Q: What is the target?

A: It is a putative NAD(P)H nitroreductase from a Steroidobacteraceae bacterium, possibly just one domain of it. All structures here are computed, and every change in binding is a prediction, not a measurement.

Q: The target sequence is MELIEAIMTRSSAARLIEPGPGPEQLALMLEAAGRAPDHGRLKPWRLRVLDRAGRTGFLDALVEARRRRAPQATEEQLRAERDKNLRAPLLVVVGCVVQRDHPKVPEVEQILAAGAATQNLILSAHALGYATMWKTGPAAYDPAVKASVGLQADDHIVAIVHIGTREAREG
The starting binder, a 67-residue minibinder, is DVKVLSSVETDKGKYTLLKTDKGLFLEDEDGKQRELASPSEKVNAIVLKKDGDRAYVIVDTSLEEIK

A model of the two together, with the target as the first chain:
């Protein structure tokens, strides 16, 4: 797929089903993310890839974060939180590790580099025939959710990218 | 000190991806650990993934099937 076509045809998908990217396609997508423009070549992004089998800890952390933030949440609401993050064949949690005292590169530029890496991930997925949804939400700011993907409390989660095959239904 | 980042189960057993003070490790079902990266290495992408009955690890751009 030509670059301009990929940019002009990319759209977020609400419903993502199997298949997700295979190992070689995933390696290519991660390499593409690493080509992001990056002032100082700091490579501040951290790409934490979760297939369905490997995301149990992350889902548990999301549910516990919801419980802390909304003590009145019903078990049904907590199950729904879990299920909507389980549906896609693949998640990529994009973290950003900021060097806050960097003498030349401000924090905002480091965060933007992680955002550029996220967009390259999304565009490369699209070029390979997959669809994505860039999500965040209150859970992305919870220290235990960050810890579940190997981030520190003062790191950022920039994106929770859902990846799979676009289902042709409109929800 | 030890964080389980992910795990996969195959016909050959369970593999677990660990982050520790001493680095990143792949652990097999018998508890044998292989170092994937030292704590001083900046690793921007780390993946443990199952595809069919096979398992794969990616460290940055290096893809390896676990045998």
């Amino acid at each position: 797929m030509e670059l301009i076509e990929a940019i002009m045809t990319r759209s977020s998908a609400a419903r993502l089903i199997e298949p997700g990217p295979g190992p070689e396609q995933l390696a290519l997508m991660l390499e593409a993310a690493g080509r992001a423009p990056d002032h100082g070549r700091l490579k501040p992004w951290r790409l934490r890839v979760l297939d369905r089998a490997g995301r149990t800890g992350f889902l548990d952390a999301l549910v516990e974060a919801r419980r802390r933030r909304a003590p009145q949440a019903t078990e049904e609401q907590l199950r729904a939180e879990r299920d909507k993050n389980l549906r896609a064949p693949l998640l990529v949690v994009v973290g950003c590790v900021v060097q806050r005292d960097h003498p030349k590169v401000p924090e905002v530029e480091q965060i933007l580099a992680a955002g550029a890496a996220t967009q390259n991930l999304i565009l490369s997925a699209h070029a390979l025939g997959y669809a994505t949804m860039w999500k965040t939400g209150p859970a992305a700011y919870d220290p235990a959710v960050k810890a579940s993907v190997g981030l520190q409390a003062d790191d950022h989660i920039v994106a929770i990218v859902h990846i799979g095959t676009r289902e042709a239904r409109e929800g | 000190d030890v964080k389980v980042l992910s795990s996969v189960e195959t016909d050959k057993g369970k593999y677990t991806l660990l982050k520790t003070d001493k680095g990143l490790f792949l652990e097999d079902e018998d508890g044998k650990q292989r170092e994937l990266a030292s704590p001083s290495e900046k690793v921007n992408a780390i993946v443990l993934k199952k595809d069919g009955d096979r398992a794969y690890v990616i460290v940055d751009t290096s893809l390896e099937e676990i045998k």
Where do they meet?

A: The site includes a target strand running from Trp45 to Leu50, its flanking loops, and a helix bearing Pro23, Leu26, Ala27 and Leu30. The binder lays its fifth strand alongside the target strand. Each mutant is compared with the parent sequence, the best design so far.

Q: What happens with N44D and A45Q in the binder?

A: Predicted binding is greatly reduced, and no reliable complex emerges. Asn44, in a loop, normally hydrogen-bonds to the backbone of target Lys43, Trp45 and Leu47, while Ala45, on strand five, nestles against target Leu30 and Leu47. Aspartate loses a side-chain donor and glutamine brings polar bulk, so either could be responsible.

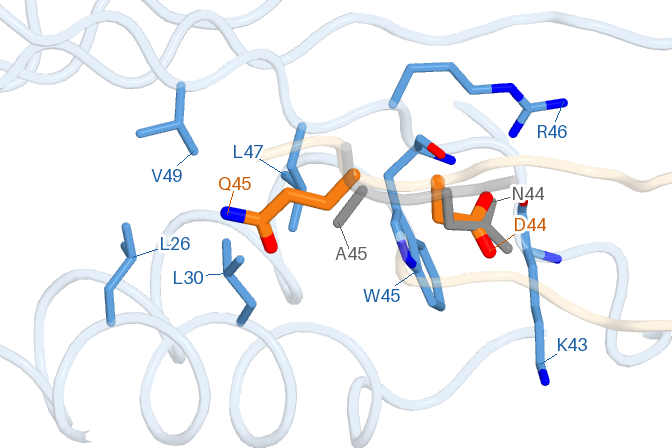
N44D and A45Q overlaid on the parent pose near target Leu30, Lys43, Trp45 and Leu47, with old side chains gray, new ones orange and target residues blue. Throughout, dashed lines are the polar contacts of just the one model drawn; the text counts only contacts that most of the models share.

Q: And V47L with D60A?

A: The pair greatly reduces predicted binding, leaving no dependable pose. Val47, on strand five, fits against target Leu26 and Val49, whereas loop residue Asp60 only grazes target Leu30. Leucine may be too long for that space, though its effect is not isolated.

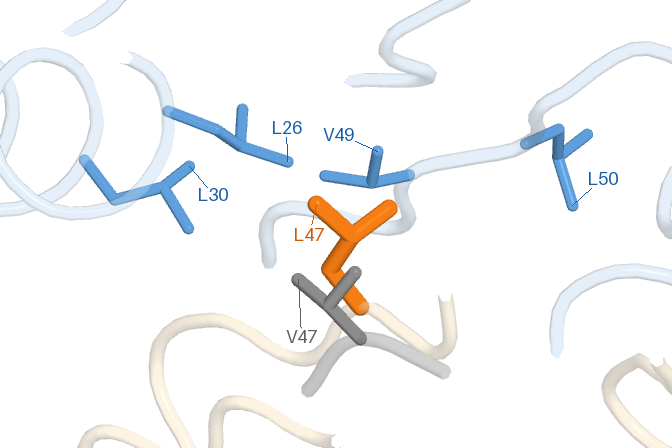
V47L overlaid on the parent pose near target Leu26 and Val49.

Q: What about A45E with Y56R?

A: Predicted binding is greatly reduced, with the binder's placement uncertain. Charges replace both Ala45, beside target Leu30 and Leu47, and Tyr56, which covers target Pro23 from strand six. These nonpolar surfaces probably offer little to repay stripping water from charged groups.

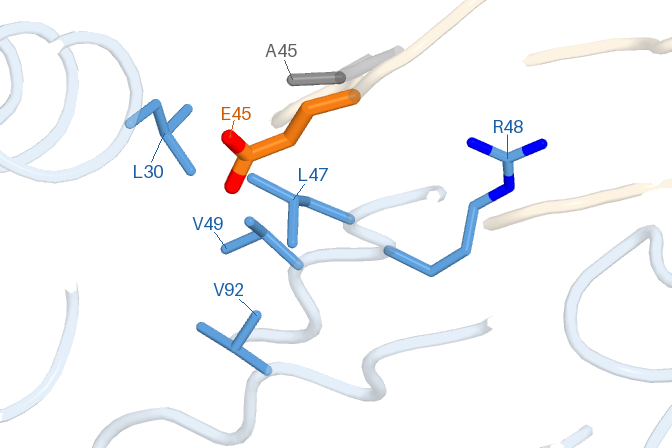
A45E overlaid on the parent pose near target Leu30 and Leu47.

Q: How do K50E and Y56M fare?

A: There is a large reduction in predicted binding and no trustworthy pose. Lys50, on strand five, lies just within reach of target Asp51, which glutamate could repel. Methionine also removes the flat ring that suits target Pro23.

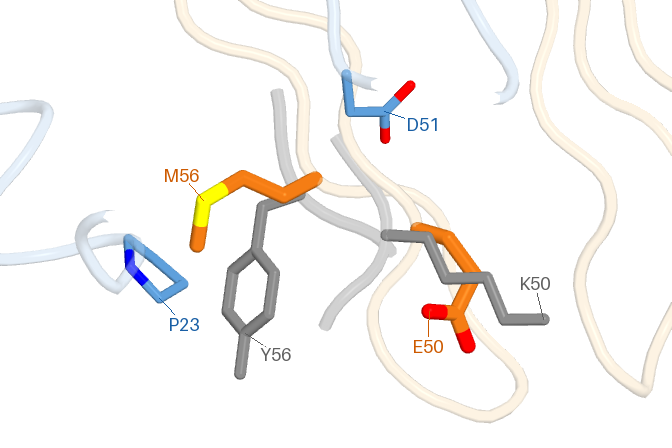
K50E and Y56M near target Asp51 and Pro23.

Q: What do K42Q and D51H do?

A: They improve predicted binding, and this mutant becomes the parent sequence. Like the lysine, loop residue Gln42 rests against target Arg46 and hydrogen-bonds to the backbone of target Leu42, but it also bonds to that of target Lys43. His51, on strand five, keeps the aspartate's contact with target Pro23. Shedding positive charge beside a basic patch may help, as may placing a ring against proline.

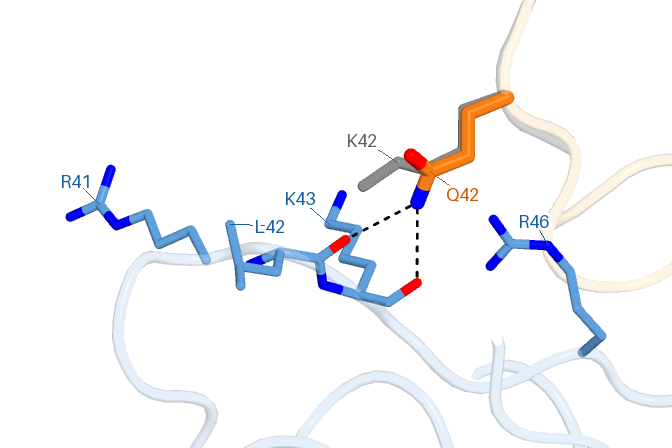
K42Q near target Leu42, Lys43 and Arg46.

Q: And K49M alone?

A: Predicted binding is improved, so Met49 is carried forward. Lysine at this strand-five position only brushes its neighbours, whereas methionine settles against target Pro23 and Leu26. A flexible, uncharged chain seems better suited to this hydrophobic patch.

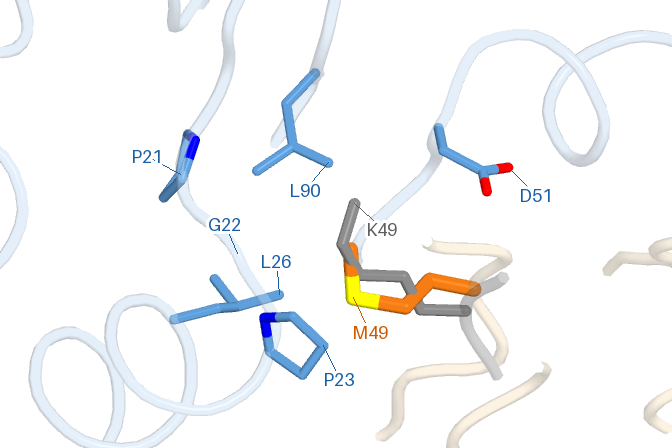
K49M near target Pro23 and Leu26.

Q: What comes of L5I with L48K?

A: Predicted binding is greatly reduced, and no convincing complex forms. Leu5, on strand one, leans on target Val149, and Leu48, on strand five, skims target Asp51. Isoleucine's earlier branch may fit poorly, or lysine may be unwelcome near target Arg48.

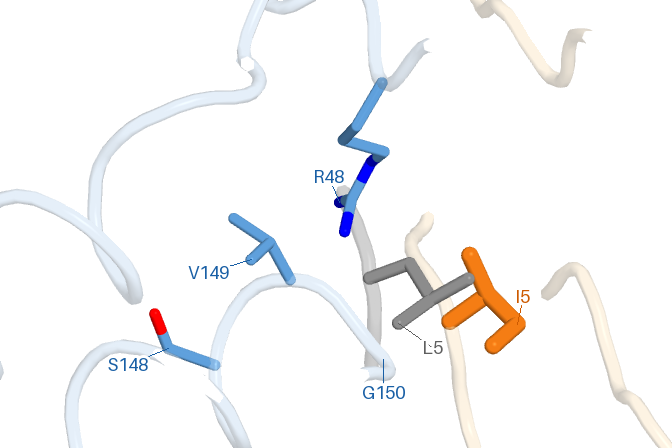
L5I near target Arg48 and Val149.

Q: And Q42M with L48Y?

A: This mutant has greatly reduced predicted binding and no well-defined pose. Methionine cannot make the glutamine's side-chain hydrogen bonds near target Leu42 and Lys43. Tyrosine may crowd position 48, although the leucine's faint contact with target Asp51 explains little.

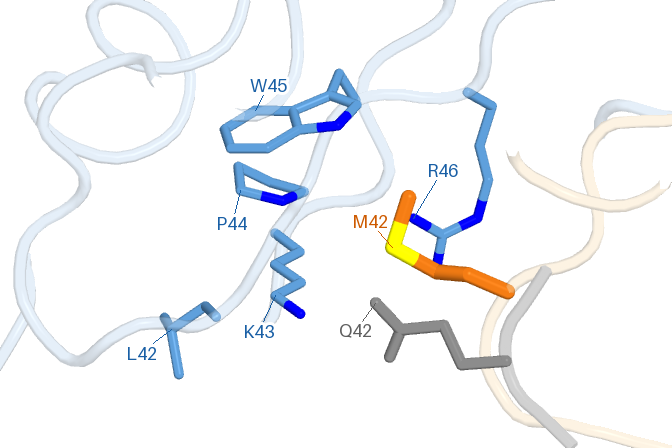
Q42M overlaid on the parent pose near target Leu42, Lys43 and Arg46.

Q: What about K3I with I46L?

A: Predicted binding is improved, and both substitutions enter the parent sequence. Ile3, on strand one, remains peripheral, grazing target Ser148 as well as Ala147. Leu46, on strand five, keeps the backbone pairing with target Leu47 and Val49 and the side-chain contact with target Arg48. The binder's Val43 backbone gains a hydrogen bond to that arginine, while its Thr61 leaves target Glu31. Subtle reseating may explain the gain, but neither substitution can be credited alone.

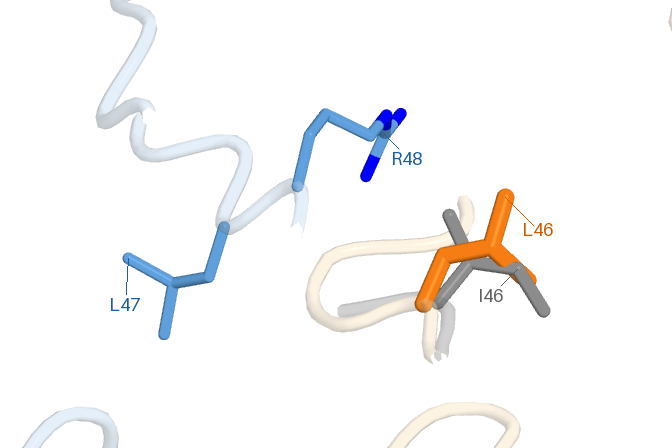
I46L near target Leu47 and Arg48.

Q: Does V43P make a difference?

A: Predicted binding is essentially unchanged, so valine stays. Proline preserves this loop position's backbone hydrogen bond to target Arg48, presumably through the carbonyl. The binder's Gln42 trades its bonds to the target backbone for one to target Arg46.

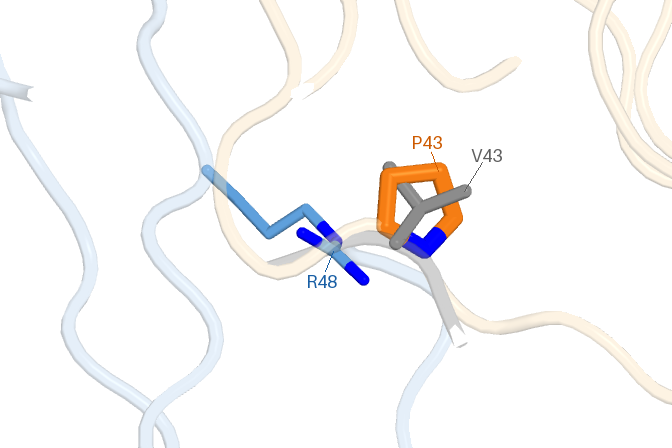
V43P near target Arg48.

Q: And S7L with H51I?

A: Together they reduce predicted binding. Leu7, on strand one, only skims target Ala53 and Gly54, as serine does, plus Asp51. Ile51 retains the histidine's contacts with target Gly22 and Pro23. The binder's Ser6 loses target Gly54, but otherwise the contacts leave the decline unexplained.

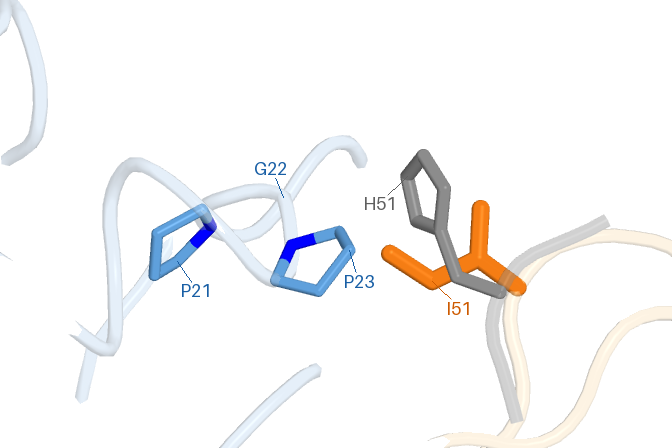
H51I near target Gly22 and Pro23.

Q: How about T61M?

A: It leaves predicted binding about unchanged and is not kept. Methionine reaches target Glu31 from a loop where threonine has no lasting contact, but a nonpolar chain probably gains little against an acidic residue.

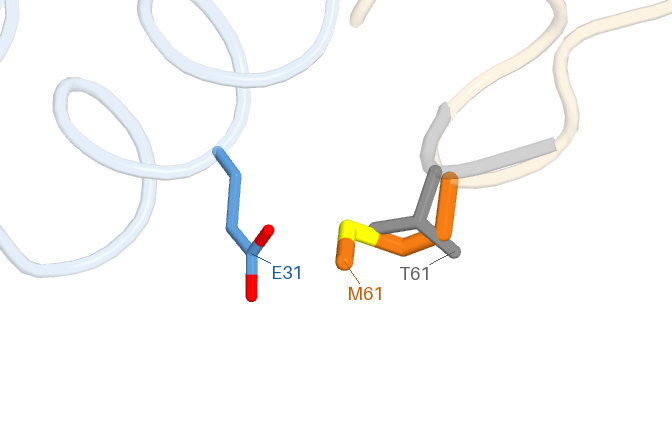
T61M near target Glu31.

Q: What if L46I and M49K restore those starting residues?

A: Predicted binding is reduced. Ile46 still touches target Arg48 but loses backbone pairing with target Val49, and the binder's Val43 loses its bond to the arginine. Lys49 gives up target Pro23 and Leu26 for Gly22 and a hydrogen bond to the Pro21 backbone. That fits the earlier preference for methionine, though position 46 may contribute.

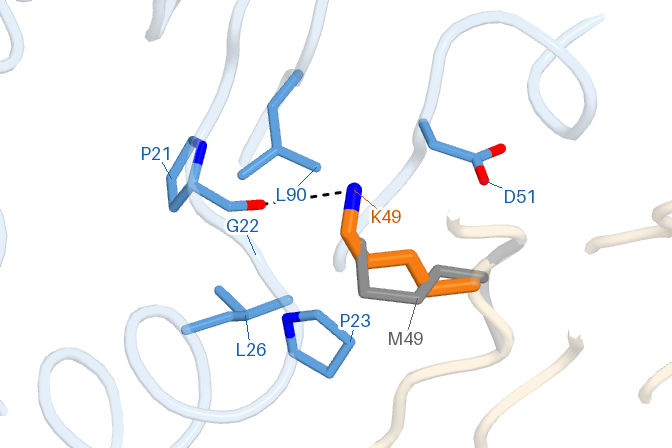
M49K near target Pro21, Gly22, Pro23 and Leu26.

Q: And D1G with V43P?

A: Predicted binding is virtually unchanged, and the parent sequence stands. Neither aspartate nor glycine at the binder's N-terminus engages the target. Pro43 again keeps the bond to target Arg48 while Gln42 loses its bonds to the target backbone, suggesting those are not essential.

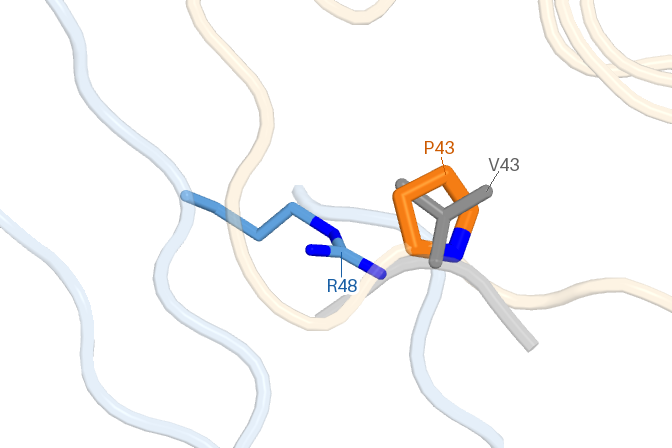
V43P near target Arg48.

Q: What follows from V8R with K19E?

A: Predicted binding is greatly reduced. Arg8, on strand one, forms a salt bridge with target Asp51, which valine merely grazes, and touches target Ala53. However, Glu19, on strand two, loses the lysine's hydrogen bond to the target Gly150 backbone. The binder's Leu5, Ser6 and Val43 also lose contacts, which apparently outweighs the new bridge.

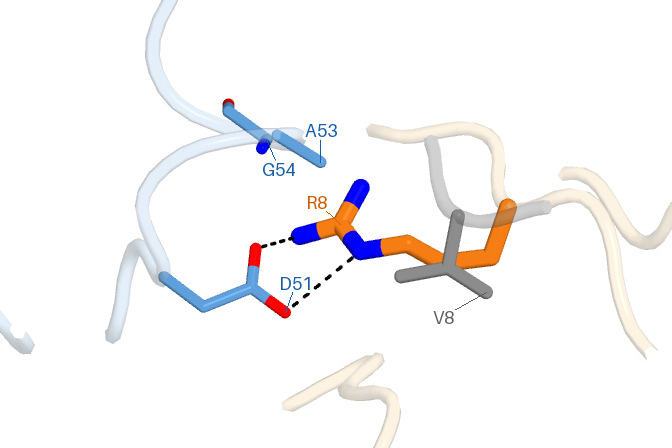
V8R near target Asp51 and Ala53.

Q: And S62N?

A: With predicted binding effectively unchanged, serine is retained. Neither residue at this strand-seven position makes a persistent target contact.

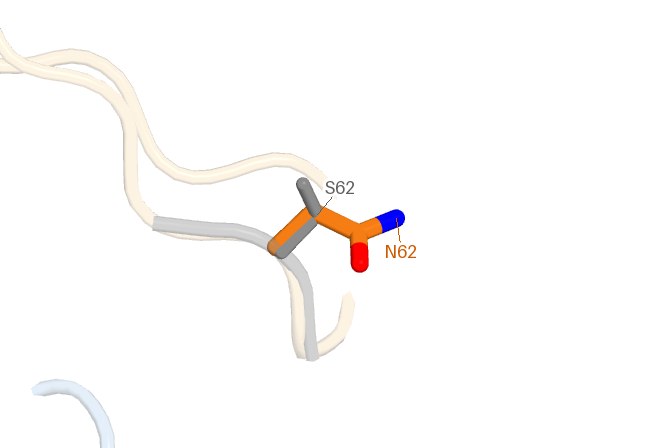
S62N, with no target residue close enough to draw.

Q: How does L5K with A45Y turn out?

A: A large reduction in predicted binding results. Tyr45 keeps the alanine's contacts with target Leu30 and Leu47 and adds hydrogen bonds to target Trp45 and the Gly34 backbone. But Lys5 abandons target Val149, and the binder's Lys19 loses target Gly150 and lies near the like-charged target Arg48. Losing the leucine may be costly, or tyrosine's bulk may shift the binder.

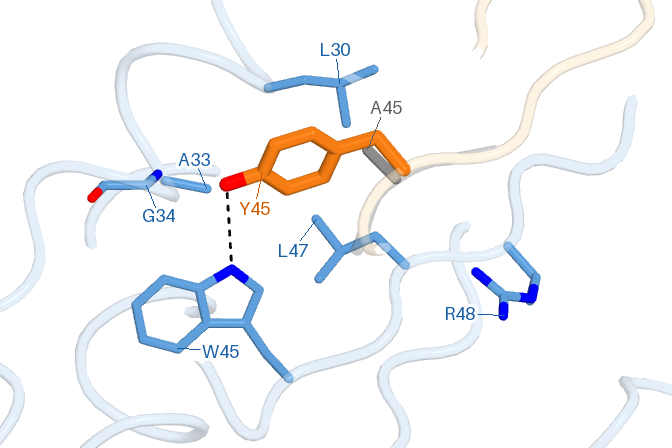
A45Y near target Leu30, Gly34, Trp45 and Leu47.

Q: What about L46W with I58F?

A: These greatly reduce predicted binding. Trp46 maintains the strand pairing and the contact with target Arg48, and adds target Leu50. Phe58, on strand six, keeps target Ala27 and Leu30 but loses Leu26, while the binder's Ala45 loses target Leu30. The larger rings may disturb a closely fitted surface.

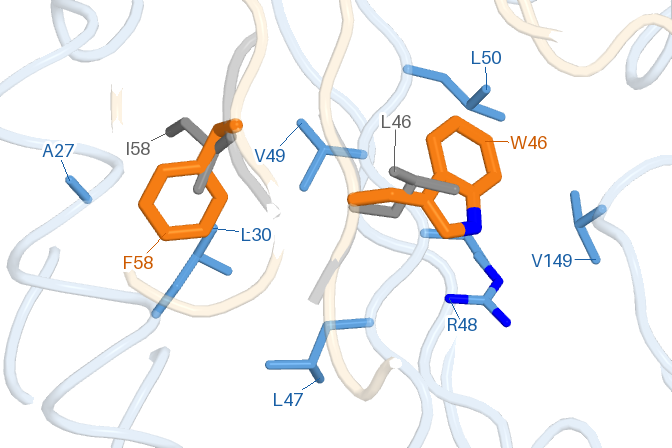
L46W and I58F near target Ala27, Leu30, Arg48 and Leu50.

Q: And I3K with L48D?

A: Predicted binding is greatly reduced. Lys3 hydrogen-bonds to the backbone of target Ala147, which isoleucine only brushes, and Asp48 forms a salt bridge with target Arg48. Meanwhile the binder's Leu5 loses target Val149, and its Val43 loses the arginine, which bonds to binder Ser6 and Leu46 instead. The new polar contacts apparently do not repay that rearrangement.

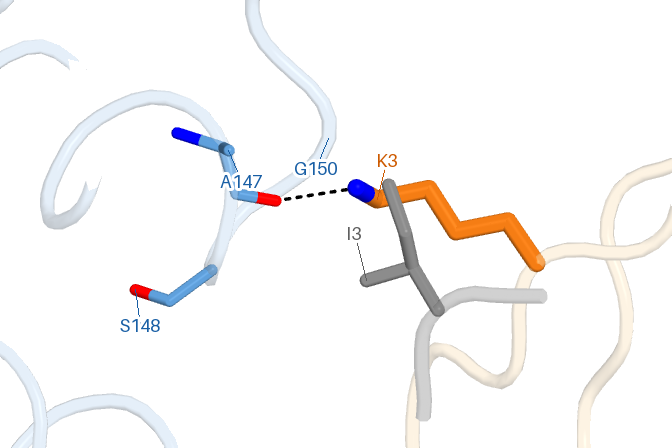
I3K near target Ala147 and Ser148.

Q: Which design is best overall?

A: The one carrying K3I, K42Q, I46L, K49M and D51H. Its predicted binding is greatly improved over the start, and its interface is modelled with confidence.
Its sequence is DVIVLSSVETDKGKYTLLKTDKGLFLEDEDGKQRELASPSEQVNALVLMKHGDRAYVIVDTSLEEIK

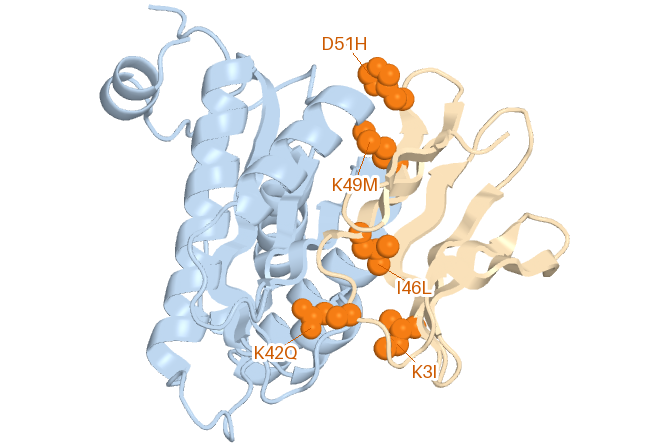
The final complex, with the target pale blue, the binder pale orange and side chains that differ from the start as orange spheres.

Q: What does this target want from a binder?

A: The predictions favor backbone pairing with target Leu47 and Val49, supplied by binder Asn44 and Leu46, alongside closely fitted nonpolar side chains. Small Ala45 and compact Val47 and Ile58 cover the patch around target Leu26 and Leu30. Met49, the clearest individual gain, reaches target Pro23 and Leu26, and binder His51, Tyr56 and Leu63 also surround that proline.

At the edges, they favor Leu5 against target Val149, neutral, polar Gln42 beside target Arg46, and Lys19 donating a hydrogen bond to the target Gly150 backbone. Binder positions 1, 43, 61 and 62 tolerate the substitutions tried.

They disfavor extra bulk or charge in the nonpolar centre, replacing binder Leu48, and new salt bridges that come at the expense of existing contacts. These warnings rest on paired substitutions, so the blame at any single position remains an inference.